Our target is a tyrosine-specific protein phosphatase domain-containing protein from the leotiomyceta fungi. The site is a largely helical surface, with exposed hydrophobic side chains among charged and polar ones, and we approach it with a 63-residue helical minibinder.

Here is the target: MASNLAAPQPETPASLPSPPFVTMKGIPNFREVGGYPISNEPGKSLRRGLLFRCAEPTKATPEDLEVIRSLGINRIYDLRSMPEIRKHQVANVANGIAGAPYEWEGIERVYAPVFPDESWDPVSMAVRHKEYQKEGPEGMTNAYRTIASEGSKSFGMIVRQILAHPPPGNGFIIHCTAGKDRTGVLAALLLEFAGVPESYILKDYDLTNVGLGKWLDYLVQIVQKQTNSSEESARRMASARPDSMAGFLAWLRTQGGAATYFQNECGLSSSELAQLKQILIADEPPLLK

And here is the starting binder: MSREEEIVDEFMYSMIYGTFDEEYFVKKYGFNEKELQEETRKFLKENPDKKEKYFDIMLPLLH

None of these binders has been made or tested; structures and binding effects alike are predictions. Substitutions are always in the binder, and the residues they touch belong to the target.

We begin in the binder's fourth helix with I57L and M58F. I57 rests against the target's Q226, and M58 against P122, M125, A126 and H129. The variant's predicted binding far outperforms the starting design's, so it becomes the current lead. L57 makes a backbone hydrogen bond to Q226, while F58 covers M125, A126 and H129. A rigid aromatic ring may fill that patch better than flexible methionine, though the two substitutions share the credit.

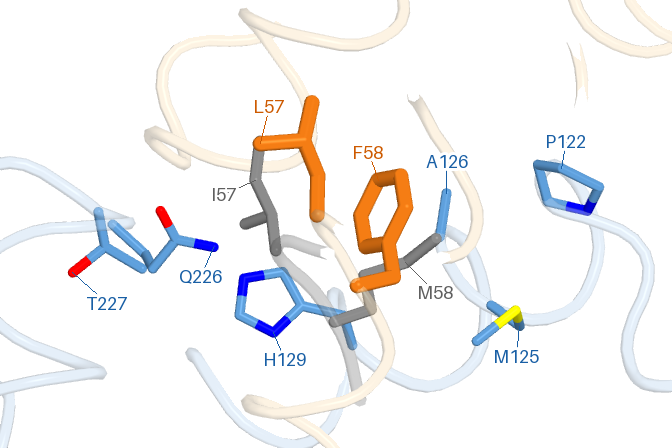
M58F and I57L near target P122, M125, A126, H129 and Q226, with old side chains gray, new ones orange and target residues blue. Only one of the repeated predictions is pictured each time, with dashes for its possible hydrogen bonds; some don't hold up in repeat predictions, and the text doesn't count them.

The next round pairs Q37L, in the third helix, with F55Y, in the fourth. Q37 touches the target's V123; F55 lies against P83, K87, W120 and M125. Placed in the current lead, the pair shifts predicted binding very unfavorably and is dropped. L37 adds V127, but Y55 loses K87. Perhaps tyrosine's hydroxyl is awkward in these mostly nonpolar surroundings, although neither substitution is tested alone.

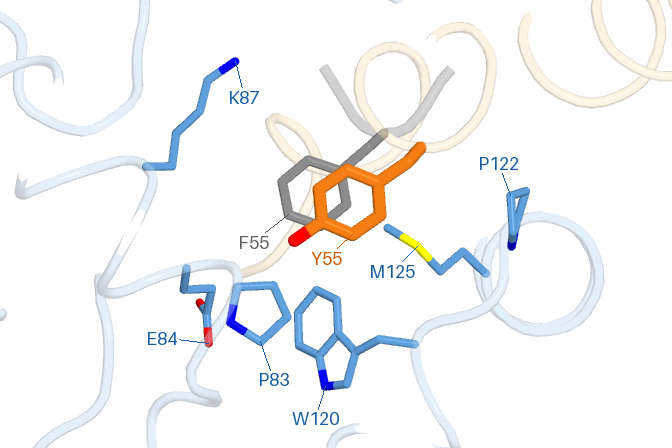
F55Y among target P83, K87, W120 and M125.

Now take M15S and T40N. M15, in the first helix, contacts the target's A126 and K130, and its backbone hydrogen-bonds to Q133. T40, in the third, touches V123. The prediction is a regression from the current lead. S15 keeps A126 and K130 without the hydrogen bond, and N40 stays on V123. Both substitutions give up nonpolar surface, so either could be responsible.

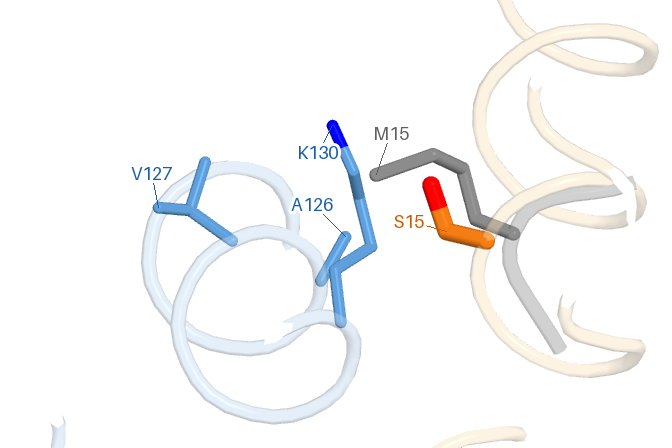
M15S beside target A126, V127 and K130.

M15I changes that same methionine, this time alongside L59T, where the fourth-helix leucine meets the target's K87 and M125. Carrying both, the binder is predicted to bind worse than the current lead. I15 preserves methionine's contacts, whereas T59 only grazes M125. That points tentatively to threonine being too short and polar.

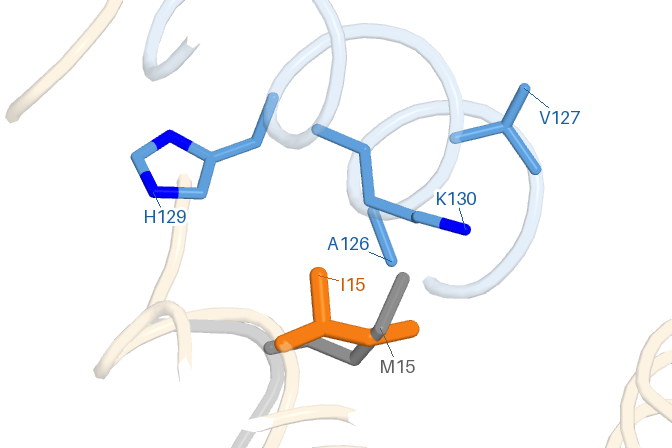
M15I beside target A126, V127, H129 and K130.

Staying in the fourth helix, we try Y54N and L61Y. Y54 touches the target's P122, and L61 nestles among H129, V223, Q226 and T227. This variant's computed binding underperforms the current lead's. N54 still meets P122, but Y61 leaves leucine's partners for I222. The ring may not fit there, and losing the aromatic at 54 could also contribute.

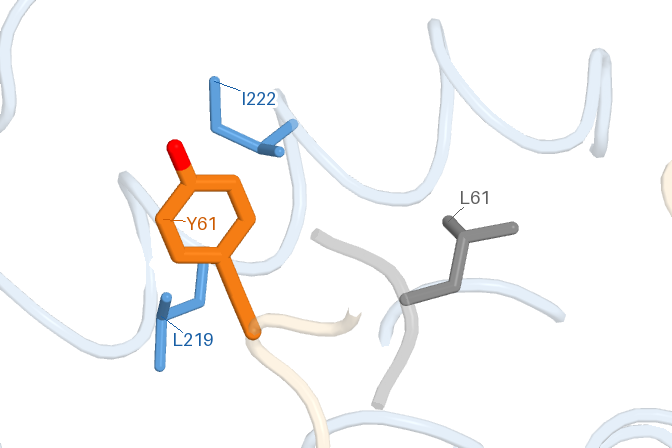
L61Y near target L219 and I222, with the old binder laid onto the new pose.

L61D alone replaces the same leucine, the one against H129, V223, Q226 and T227. It moves predicted binding sharply for the worse. The pose shifts, D61 merely brushes T177, A178 and L219, and the salt bridge from binder E52 to target K87 disappears. Burying a carboxylate is costly, and with neither replacement holding leucine's place, this spot seems to want a compact hydrophobe.

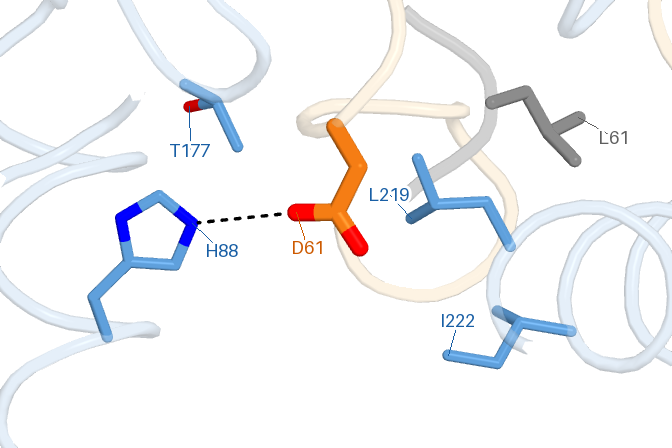
L61D near target H88, T177, L219 and I222, with the old binder laid onto the new pose.

Then comes K51Y, also in the fourth helix, where the lysine hardly reaches the target's P122. The prediction is an improvement on the current lead, and we carry it forward. Y51 lies against both D121 and P122. Aromatic rings stack well on proline, so a broader nonpolar face plausibly turns a glancing contact into a useful one.

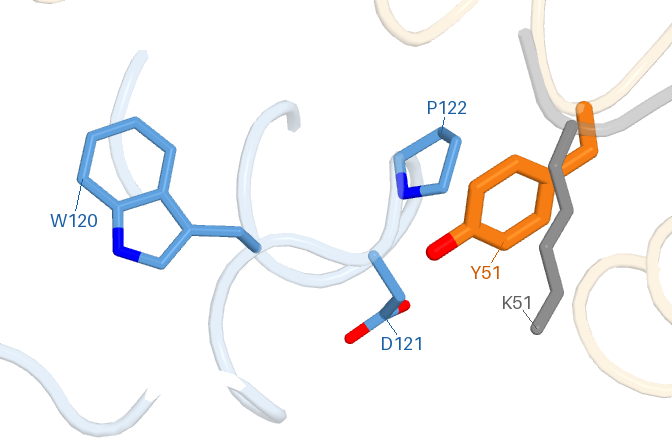
K51Y beside target W120, D121 and P122.

In the binder's tail, L62A trims a leucine that touches the target's M125, R128, H129 and Y132. With it, the binder is expected to bind like the current lead, which we keep. A62 meets W120 instead, while binder H63 picks up Y132 and M140. The tail may simply rearrange to compensate: a residue can touch a lot and still be dispensable.

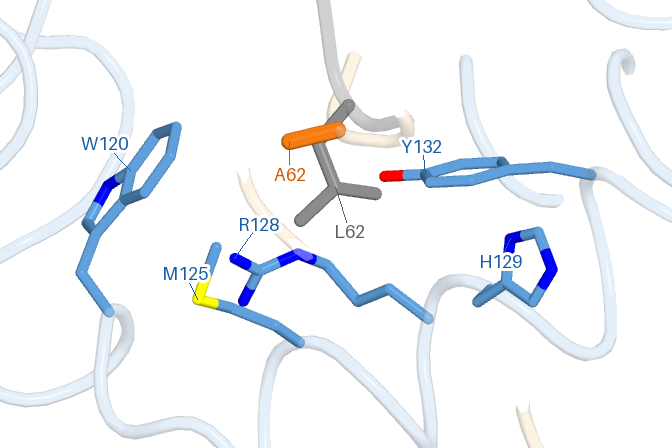
L62A among target W120, M125, R128, H129 and Y132.

Back in the third helix, Q37L is combined with R41F. Both original residues touch the target's V123, and R41 also forms a salt bridge with D121 and a hydrogen bond to S124. The variant's predicted binding parallels the current lead's, so the lead stands. L37 again adds V127, and F41 only rests against D121. Either the exposed polar bonds are worth little, or leucine offsets their loss. This also casts more suspicion on F55Y in the earlier pairing.

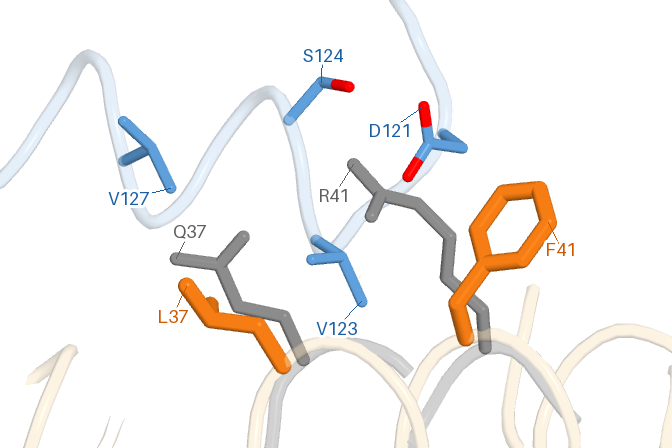
R41F and Q37L beside target D121, V123, S124 and V127.

Next are M15L and L59Y. M15 still holds the target's A126, K130 and Q133, while L59 now contacts E84, K87, W120 and M125. Together they shift predicted binding unfavorably. L15 keeps methionine's contacts; Y59 gains a hydrogen bond to H88 but lets go of M125. The new bond may not repay the lost packing, though M15L could share the blame.

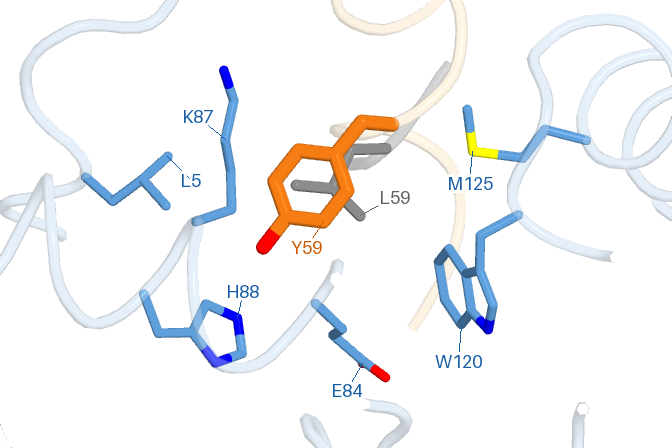
L59Y among target E84, K87, H88, W120 and M125.

L59V changes only that leucine, between E84, K87, W120 and M125. The computed result is a step back from the current lead. V59 retains just K87. Valine is hydrophobic but shorter, and less comfortable in a helix. Threonine, tyrosine and valine all loosen or lose the M125 contact, suggesting that leucine's shape matters here.

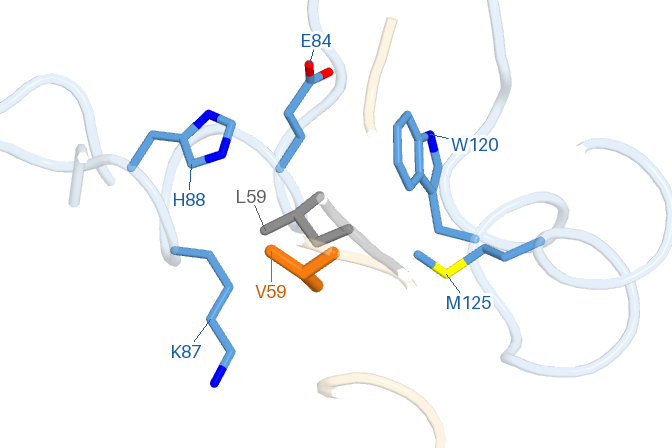
L59V among target E84, K87, H88, W120 and M125.

In the first helix, Y17R replaces a ring lying against the target's T227 and N228. Carrying it, the binder is predicted to bind much like the current lead, which stays. R17 only skims Q133, Q226 and T227, so tyrosine's packing at this polar edge probably contributes little.

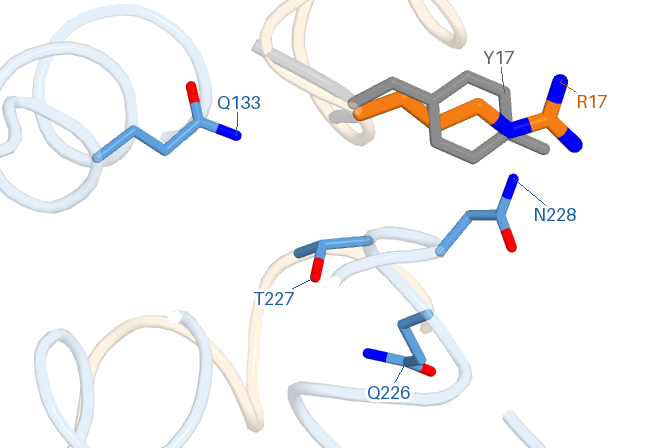
Y17R near target Q133, Q226, T227 and N228.

We now combine F58A with L62A. Both original side chains touch the target's M125 and H129, with F58 also covering A126, and L62 reaching R128 and Y132. The variant's modelled binding falls short of the current lead's. A58 keeps only M125, A62 meets W120, and the backbone hydrogen bond from binder I16 to target H129 is lost. Since L62A alone makes little difference, the missing phenyl ring is the likely cause.

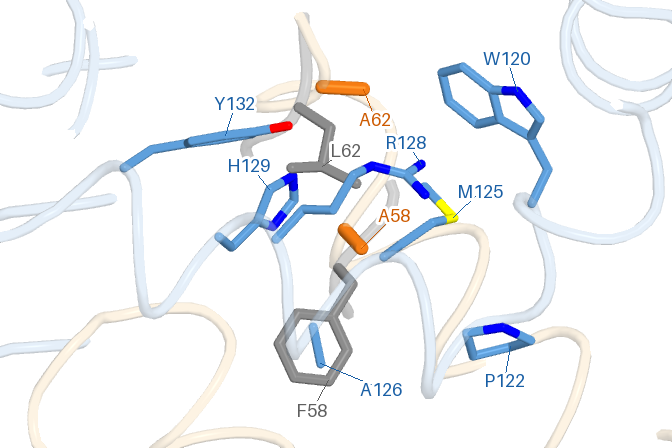
L62A and F58A near target W120, M125, A126, H129 and Y132.

Y51I and Y54W alter two fourth-helix tyrosines on the target's P122, with Y51 also touching D121. The pair leaves predicted binding about where it is and is not adopted. I51 and W54 both stay on P122, though the D121 contact goes. The proline may need nonpolar cover more than any particular ring, or the two changes may cancel.

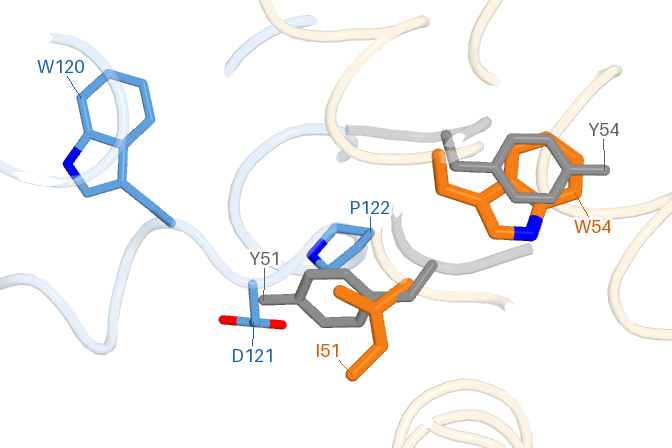
Y51I and Y54W beside target W120, D121 and P122.

The best design overall carries K51Y, I57L and M58F. It is predicted to bind far better than the start, with a confidently modelled interface.

Here is its sequence: MSREEEIVDEFMYSMIYGTFDEEYFVKKYGFNEKELQEETRKFLKENPDKYEKYFDLFLPLLH

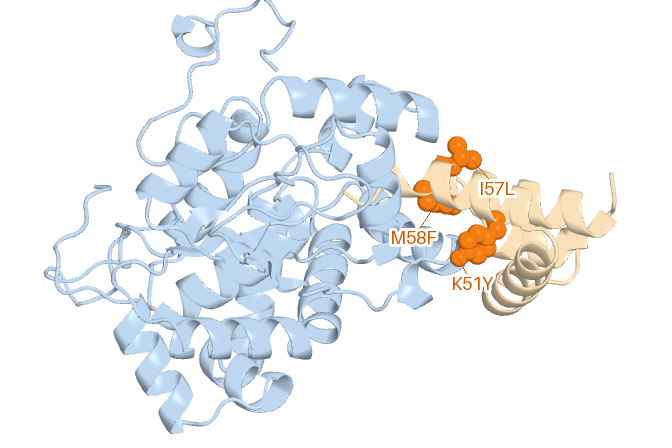
The whole final complex, with the target pale blue, the binder pale orange and side chains that differ from the start as orange spheres.

So what does this target want? The predictions favor close nonpolar packing from the binder's fourth helix: a large hydrophobe such as tyrosine at 51 over the target's P122, phenylalanine at 58 over M125, A126 and H129, leucine at 59 reaching W120 and M125, and leucine at 61 against H129 and V223. Leucine at 57 accompanies the largest gain. Phenylalanine at 55 and methionine at 15 look worth keeping, though they are only ever changed alongside another residue. Binder positions 17 and 62 appear more forgiving, as do 37 and 41 when changed together. Above all, the predictions argue against a buried aspartate at 61, and against shrinking 58 or 59.